# A minibinder on the strands of a ribosome hibernation-promoting factor

The surface this binder covers is made of strands and neighbouring loops, with charged side chains in one region and largely nonpolar ones in another. It belongs to the ribosome hibernation-promoting factor (HPF/YfiA family) of Candidatus Bealeia paramacronuclearis.

Target sequence, which may be one domain of the protein: MKFIMTGKKLDIGESLRDHTSSKIDEIVNKYALEPIDCSVIVTKDGYRIITDFDLHLGKGINVRTHSEADDPYVSVDAALETLEKQLRKYKKRITDHHKKRDVEYVKTSAQQYVLDSSSESQELEAPVIIAEMNTDIPTLSVGEAVMHMDLSNSPALLFLNGSHGKMNLVYKRADGNIGWVDPHSAS

The minibinder has 63 residues, forming two helices joined by a loop.

Starting sequence: SKAERRREIYLLRRSLRDARNTARLIRKHADKFSDEDFRALMKAIDEVIADLRRRLEAVERSQ

Predicted complex (target, then binder):
């Protein structure tokens, strides 16, 4: 795993770097994960120490966490605690992925759907359909796209739907549900 | 609290940046959509952006 840790307005000491790296390795091994890379940014903003993690799991899945504290170790440890919670959620979802129950949806407009966020059943084995669609748009199932959006705390995700090869959008609605735009859902 | 408000503003601003980047990706690939499909995708992401802007303004006004 490639590990990059950067300080902004603060010098990252070897002790904090080793602490952070060691803790990430422990968490990753605990969940039997093989991340591609991890980027950590620690920023001093007045008396506050801000820590941002971006852990790249592969298949376009990034887990992003954010924390603030008065001390660099406290800030990093808080972000690591959140990171572990998100990785536990991820492992539980991929372990439970084979449990039956299709994603429930209601058509809200032409080519748009509302998903029940608790009812995903999509396979995580959807292949990359075609890489030259480009490298900045992942090939995912709808369930994987919703999980990716949740893990990264993103408001929306554009993806190539592995079931039919067309670009789709999932997004967070104001009412707390997940929206899904599938322009070609009706052949 | 002030810390909670500051964190919420930070996360809303990051979300707004992310949503605008998604809109940019949709426009970058506009030639891969019918006009109807492109409009559907843009309508959805524009609604996300508008909601995030409203929420950010509300938090900024509250203190």
């Amino acid at each position: 795993m490639k590990f990059i840790m950067t300080g902004k307005k603060l010098d990252i000491g070897e002790s904090l770097r080793d602490h952070t790296s060691s803790k990430i390795d422990e968490i990753v091994n605990k969940y039997a994960l093989e991340p591609i890379d991890c980027s950590v940014i620690v920023t001093k903003d007045g008396y506050r120490i801000i820590t941002d993690f971006d852990l790249h799991l592969g298949k376009g899945i990034n887990v992003r966490t954010h924390s603030e504290a008065d001390d660099p170790y406290v800030s990093v440890d808080a972000a690591l605690e959140t990171l572990e919670k998100q990785l536990r959620k991820y492992k539980k979802r991929i372990t439970d992925h084979h449990k039956k129950r299709d994603v429930e949806y209601v058509k809200t407009s032409a080519q748009q759907y509302v998903l029940d966020s608790s009812s995903e059943s999509q396979e995580l084995e959807a292949p990359v359909i075609i890489a030259e669609m480009n490298t900045d748009i992942p090939t995912l199932s709808v369930g994987e796209a919703v999980m990716h959006m949740d893990l990264s705390n993103s408001p929306a995700l554009l993806f190539l739907n592995g079931s039919h090869g067309k670009m789709n959008l999932v997004y967070k609605r104001a009412d707390g549900n997940i929206g899904w735009v599938d322009p070609h859902s009706a052949s | 609290s002030k810390a909670e408000r500051r964190r919420e503003i930070y996360l809303l601003r990051r979300s707004l940046r992310d949503a605008r980047n998604t809109a940019r990706l949709i426009r970058k690939h506009a030639d891969k959509f019918s006009d109807e499909d492109f409009r559907a995708l843009m309508k959805a992401i524009d609604e996300v952006i508008a909601d995030l802007r409203r929420r950010l303004e509300a938090v900024e006004r509250s203190q």

All structures and outcomes here are computed predictions, and none comes from a binding experiment. A script chooses the mutations, and each mutant is built on and compared with the best design so far, called the template.

## The helix ends and the loop

What does p.Asp37Ala do near the start of the binder's helix 2?

Result: The mutation is predicted to be neutral, and the starting design remains the template. Binder Asp37 rests against target Pro183, and alanine does the same, suggesting that this contact needs no carboxylate.

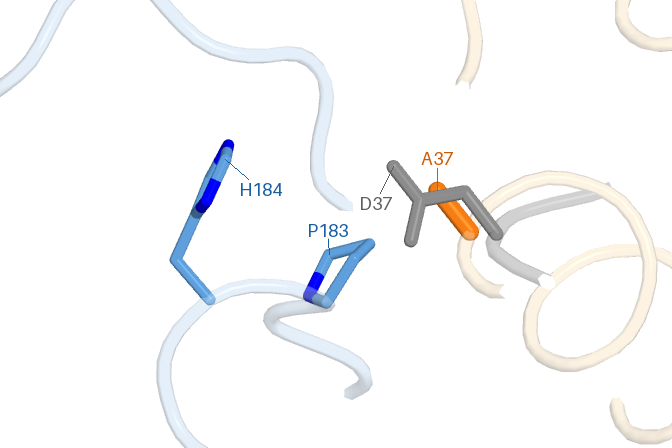
The p.Asp37Ala site, with the old side chain in gray, the new one in orange and target Pro183 and His184 in blue. Only one of the repeated predictions is pictured each time, with dashes for its possible hydrogen bonds; the text goes by what most predictions agree on, which may be fewer bonds.

How does p.Arg7Ile fare early in helix 1?

Result: Predicted affinity stays about level, so the template keeps arginine. Binder Arg7 lies against target His66, whereas isoleucine meets target Glu68, and the binder shifts position. Its Tyr10 trades target His66 for Ile50, its Arg14 leaves target Arg64 for a salt bridge with Asp52, and its Ser15 parts from target Pro155. These gains and losses may offset one another.

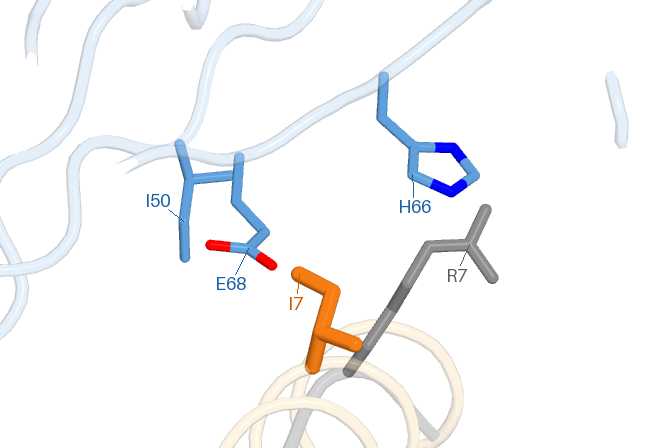
Binder p.Arg7Ile with target Ile50, His66 and Glu68.

What follows from p.Phe33Trp in the binder's loop?

Result: The calculation has no real preference, and the mutant is set aside. Both aromatic side chains lean on target Met167, so the larger ring system appears to add nothing useful.

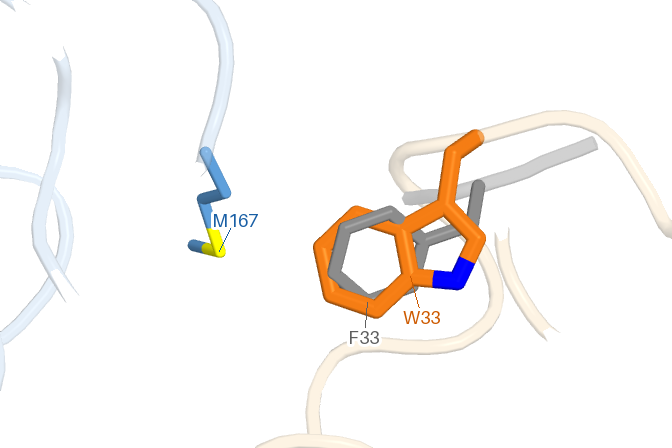
Binder p.Phe33Trp beside target Met167.

## The middle of helix 2

How does the design respond to p.Val48Tyr?

Result: Predicted affinity decreases sharply, and valine stays. Binder Val48 sits against target Tyr171. Tyrosine keeps that contact, reaches target Pro155 and forms hydrogen bonds to the backbone of Pro155 and Lys172. Meanwhile, binder Ala40 meets target Pro183 and binder Leu52 loses Pro155. The bulky ring may disturb the fit of helix 2 by more than its hydrogen bonds can repay.

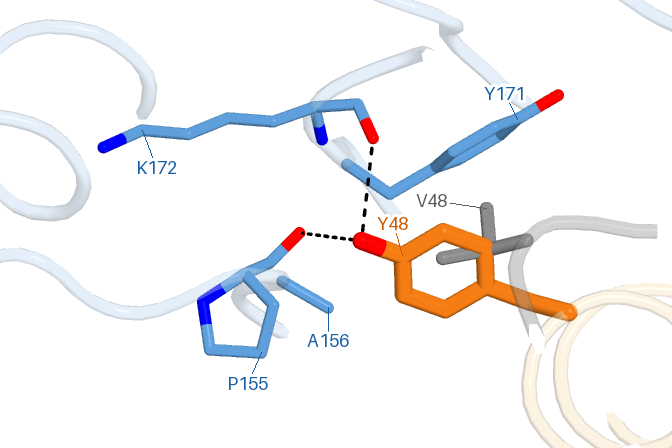
Binder p.Val48Tyr among target Pro155, Ala156, Tyr171 and Lys172.

## Along both helices

What happens when p.Tyr10Phe in helix 1 accompanies p.Asp37Asn in helix 2?

Result: The pair is predicted to be neutral and is not carried forward. Lacking the hydroxyl, binder Phe10 loses the hydrogen bond to target Asp52 but still lies against Asp52 and His66. Binder Asn37 retains the contact with target Pro183. Neither that hydrogen bond nor the charge at position 37 seems essential.

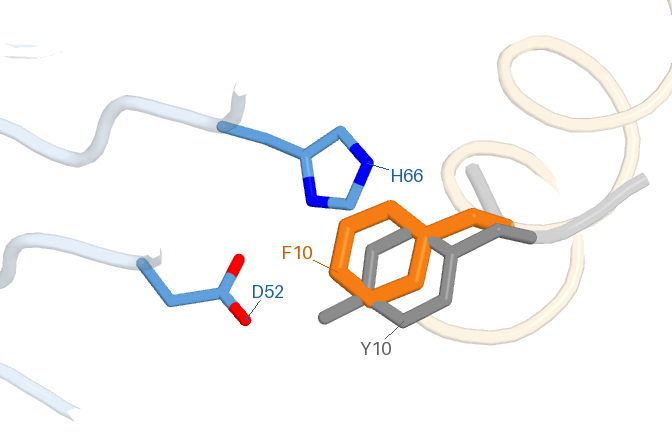
Binder p.Tyr10Phe with target Asp52 and His66.

What is the effect of p.His29Phe, late in helix 1, with p.Leu52Tyr in helix 2?

Result: Modelled binding hardly changes, and the template stands. Binder Phe29 touches target Ile137 and Met167 as histidine does, while binder Tyr52 takes over leucine's contact with target Pro155. The new rings find the same nonpolar partners, which may be why little is gained or lost.

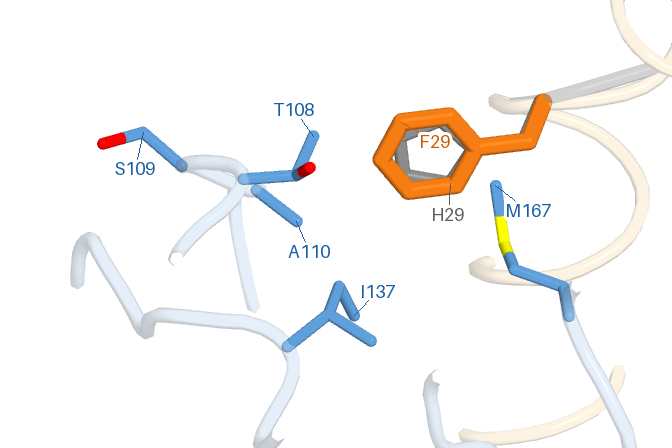
Binder p.His29Phe near target Ile137 and Met167, with the old binder laid onto the new pose.

What does the charge reversal p.Arg7Glu do in helix 1?

Result: It is predicted to strengthen binding, and this mutant becomes the template. Binder Glu7 rests on target His66 just as arginine does, so the contacts do not explain the gain. Because isoleucine is neutral here, removing the positive charge seems insufficient. A negative charge may help by offsetting the many arginines nearby on the binder's own helix.

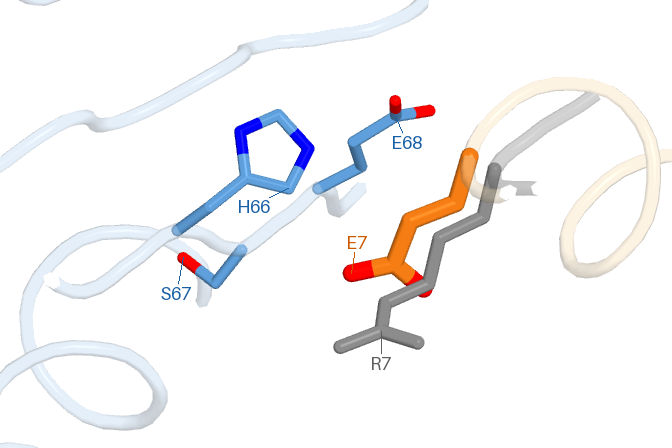
Binder p.Arg7Glu with target His66, Ser67 and Glu68.

## The early turns of helix 2

How do p.Asp37Lys and p.Leu41Glu fare together?

Result: The calculation strongly disfavors this mutant, and it is dropped. In the template, binder Asp37 touches target Pro183, and binder Leu41 nestles against target Val181 and Pro183. The mutant cannot be placed reliably on the target, so its contacts are unknown. Putting a carboxylate against nonpolar side chains is a plausible cause, although the effects of the two mutations cannot be separated.

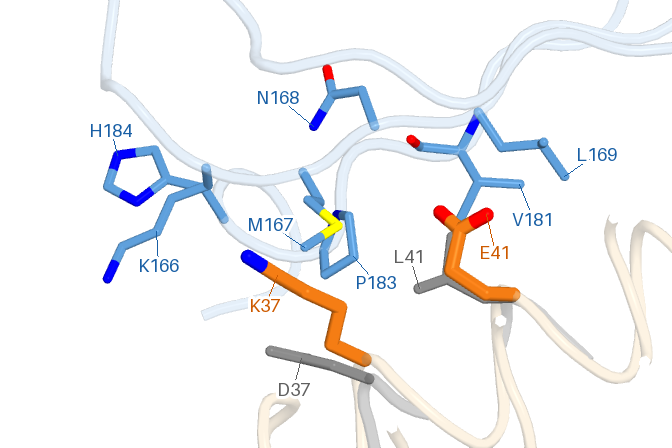
Binder p.Leu41Glu and p.Asp37Lys laid onto the earlier design's pose, near target Met167, Val181 and Pro183.

What about p.Leu41Arg on its own?

Result: This mutation is predicted to be highly deleterious, so leucine remains. Where binder Leu41 fits against target Val181 and Pro183, arginine leaves the model with no trustworthy arrangement of the complex. Here the loss belongs to position 41 alone. A charged group is costly to strip of water, and this patch probably offers little in return for either sign.

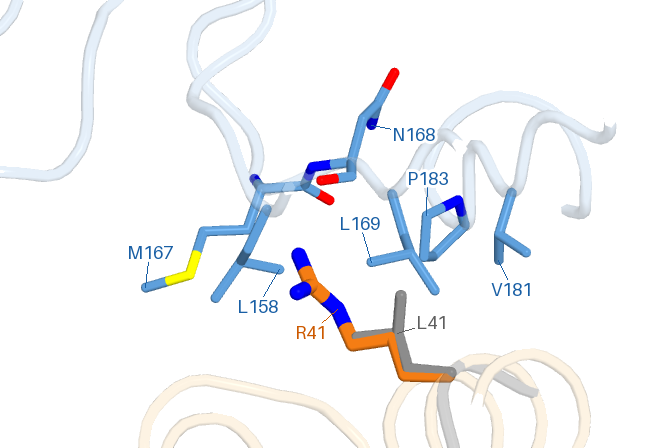
Binder p.Leu41Arg laid onto the earlier design's pose, near target Leu169, Val181 and Pro183.

## Helix 1 and the loop

What comes of p.Ile26Ser in helix 1?

Result: The predicted effect is neutral, and isoleucine is retained. Binder Ile26 presses on target Leu158, which serine only grazes. Binder Leu41 and Ile45 both gain contact with target Leu169, perhaps making up for the lost packing.

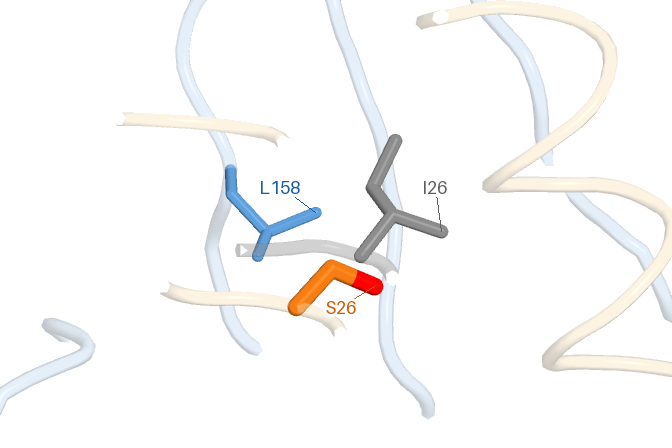
Binder p.Ile26Ser beside target Leu158.

How does the design take p.Tyr10Arg in helix 1 with p.Phe33Leu in the loop?

Result: Predicted affinity increases, and both mutations join Glu7 in the template. Binder Tyr10 has a hydrogen bond to target Asp52, whereas Arg10 forms a salt bridge with it and a hydrogen bond to target His66, still lying against that ring. Binder Leu33 keeps phenylalanine's contact with target Met167.

Elsewhere, binder His29 gains a hydrogen bond to target Asp136, and binder Leu41 reaches target Met167 and Asn168. Packing is lost between binder Arg6 and target Arg48, and between binder Leu11 and target His66. Arginine suits an acidic partner, and a smaller loop residue might let its neighbours settle closer, but neither mutation can be credited alone.

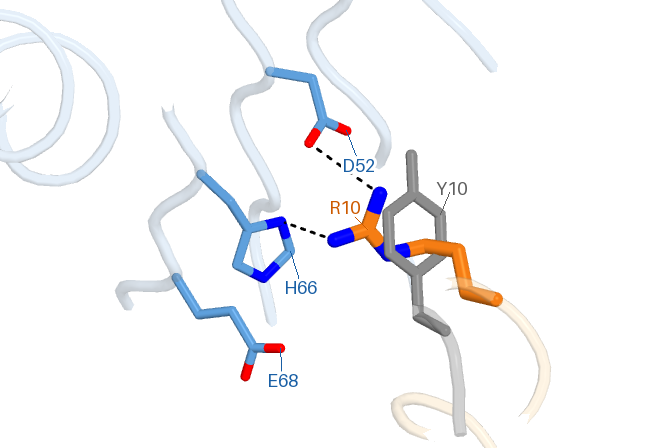
Binder p.Tyr10Arg with target Asp52, His66 and Glu68.

What does p.Arg10Asn do at the same helix 1 position?

Result: Computed affinity is about the same, and the template is unchanged. Binder Asn10 has no stable partner, giving up arginine's links to target Asp52 and His66, and binder Glu7 no longer rests on His66. This suggests that the preceding gain does not depend on the Arg10 salt bridge.

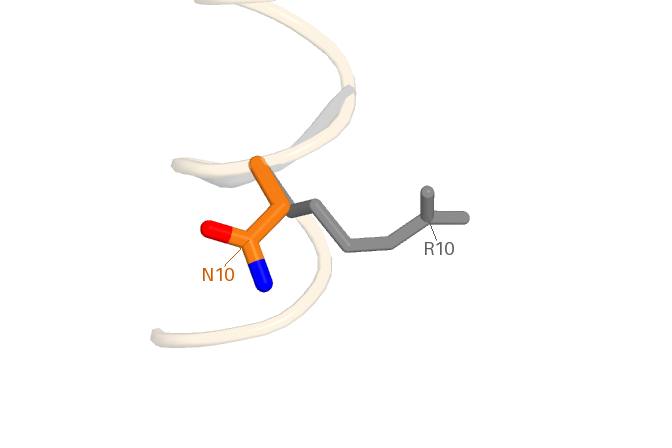
The p.Arg10Asn site, with the old binder laid onto the new pose and no target residue near enough to draw.

## Polar positions on the helices

What happens with p.Ser15Tyr in helix 1 and p.Glu36Asn in helix 2?

Result: Together they are predicted to be neutral, and neither is kept. Binder Ser15 touches target Pro155, while tyrosine spreads across Asn153, Ser154 and Pro155 and forms hydrogen bonds to Asn153 and Lys172. Binder Asn36 bonds to target Gln111, where glutamate has no lasting contact, and binder Arg14 gains a hydrogen bond to the backbone of target Asn153. However, binder Arg10 and Arg14 lose their salt bridges to target Asp52, and binder Leu52 leaves Pro155, possibly cancelling the gains.

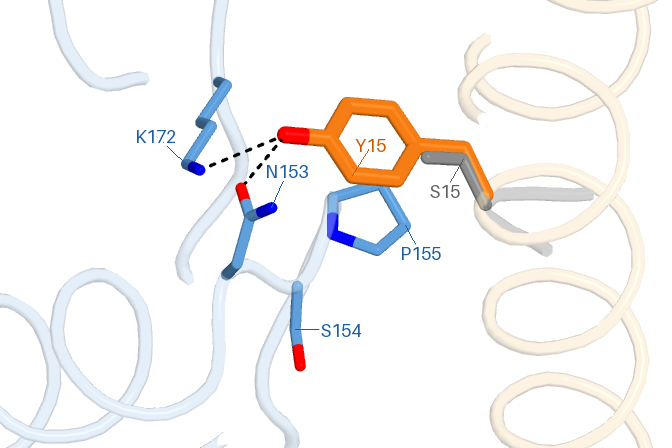
Binder p.Ser15Tyr with target Asn153, Ser154, Pro155 and Lys172.

How do p.Ala3Pro and p.Ser15Lys, both in helix 1, affect the design?

Result: The calculation neither favors nor disfavors them, so the template holds. Binder position 3 only brushes target Arg48 either way, and binder Lys15 contacts target Pro155 as serine does. Binder Arg10 stops packing against target His66. Proline is probably tolerated because the first turn of a helix needs no hydrogen bond from its backbone nitrogen.

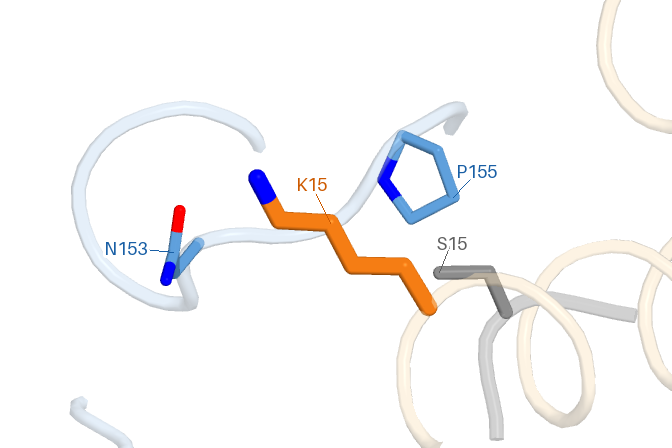
Binder p.Ser15Lys with target Asn153 and Pro155.

What follows from p.His29Asn in helix 1 plus p.Lys43Asp in helix 2?

Result: Little changes in predicted binding, and the pair is not adopted. Binder His29 forms hydrogen bonds to target Asn134 and Asp136 and touches Ile137 and Met167, while asparagine keeps only Met167. Binder position 43 has no consistent partner in either form. Binder Arg10 also loses its hold on target Asp52 and His66. The contacts do not explain why these losses cost so little.

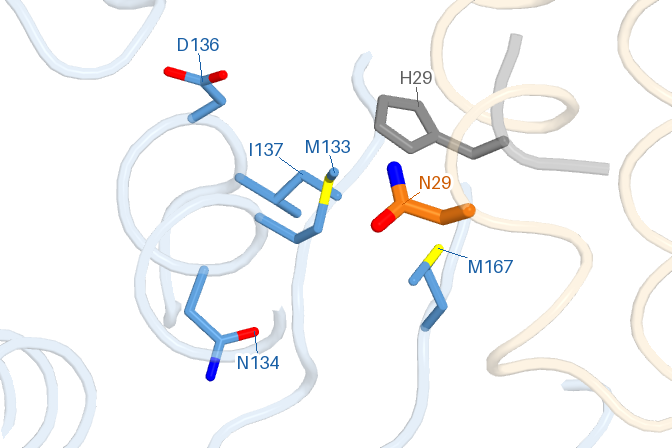
Binder p.His29Asn with target Asn134, Asp136, Ile137 and Met167.

What does reversing a helix 1 charge with p.Arg14Glu do?

Result: A neutral effect is predicted, and arginine stays. The salt bridge from binder Arg14 to target Asp52 disappears, and glutamate finds no regular partner. Packing also lapses between binder Glu7 and target His66, and between binder Leu41 and target Met167. This salt bridge, too, appears dispensable.

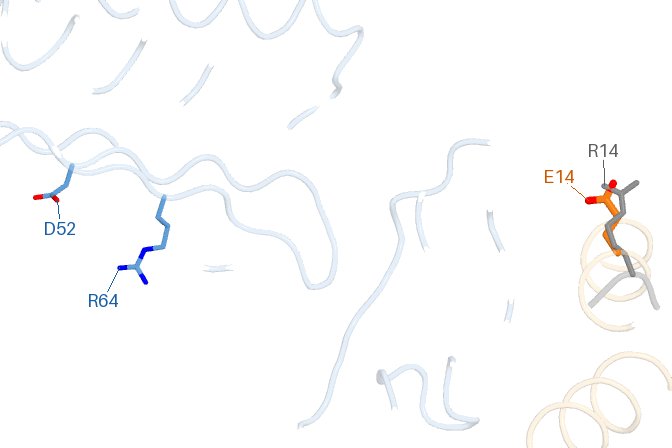
Binder p.Arg14Glu with target Asp52 and Arg64.

How does p.Arg10Val in helix 1 fare with p.Glu36Ala in helix 2?

Result: Predicted affinity holds roughly steady, and the template is retained. Binder Val10 merely skims target His66 and Glu68, without arginine's bonds to Asp52 and His66, and binder position 36 has no firm contact before or after. Binder Arg6 and Leu11 regain packing on target Arg48 and His66, respectively, which may compensate.

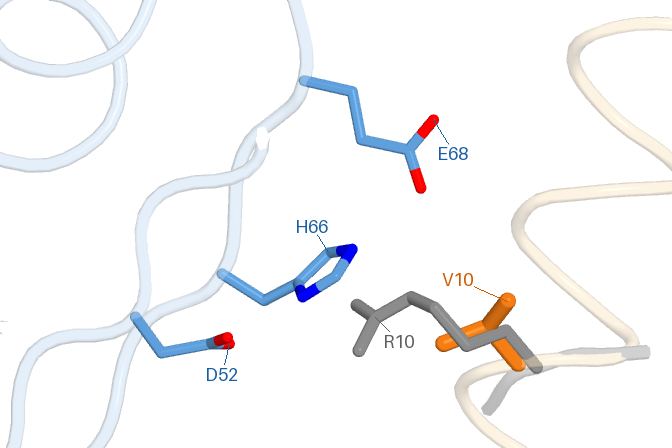
Binder p.Arg10Val with target Asp52, His66 and Glu68.

## The whole interface

The best design carries p.Arg7Glu, p.Tyr10Arg and p.Phe33Leu. The calculation strongly favors it over the starting design and models its interface with confidence.

Final sequence: SKAERREEIRLLRRSLRDARNTARLIRKHADKLSDEDFRALMKAIDEVIADLRRRLEAVERSQ

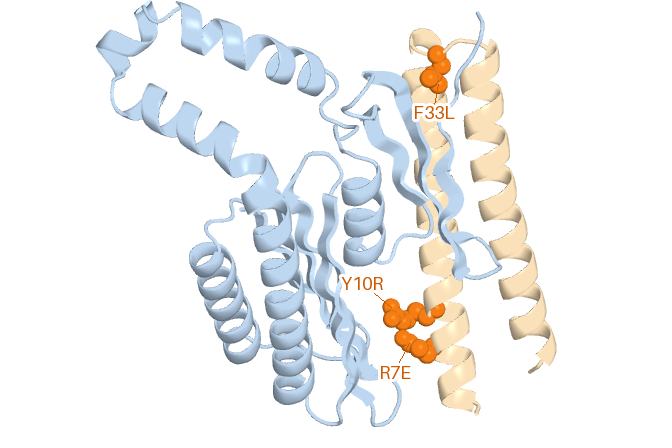
The final complex, with the target in pale blue, the binder in pale orange and the side chains that differ from the start as orange spheres.

What does this target want from a binder?

The predictions favor aliphatic side chains at the two helix 2 positions that appear to carry the interface: binder Leu41 against target Met167, Val181 and Pro183, and a compact binder Val48 against target Tyr171. Binder Leu25, Ile26, His29 and Leu33 extend the packing across target Ile137, Leu158 and Met167, though positions 26 and 29 tolerate smaller, polar residues.

On helix 1, the predictions prefer glutamate at binder position 7. They also favor binder Arg10 and Leu33 as a pair, with asparagine or valine serving about as well at position 10. The salt bridges from binder Arg10 and Arg14 to target Asp52 look optional, while those from binder Arg6, Asp18 and Lys28 to target Asp45, Arg64 and Asp136, respectively, remain untested.

Extra aromatic bulk brings no predicted gain in the mutants that add it at binder positions 15, 29, 33 and 52, and new hydrogen bonds alone are a poor guide to improvement. Above all, the predictions argue against a charged side chain at binder position 41 and a large ring such as tyrosine at position 48.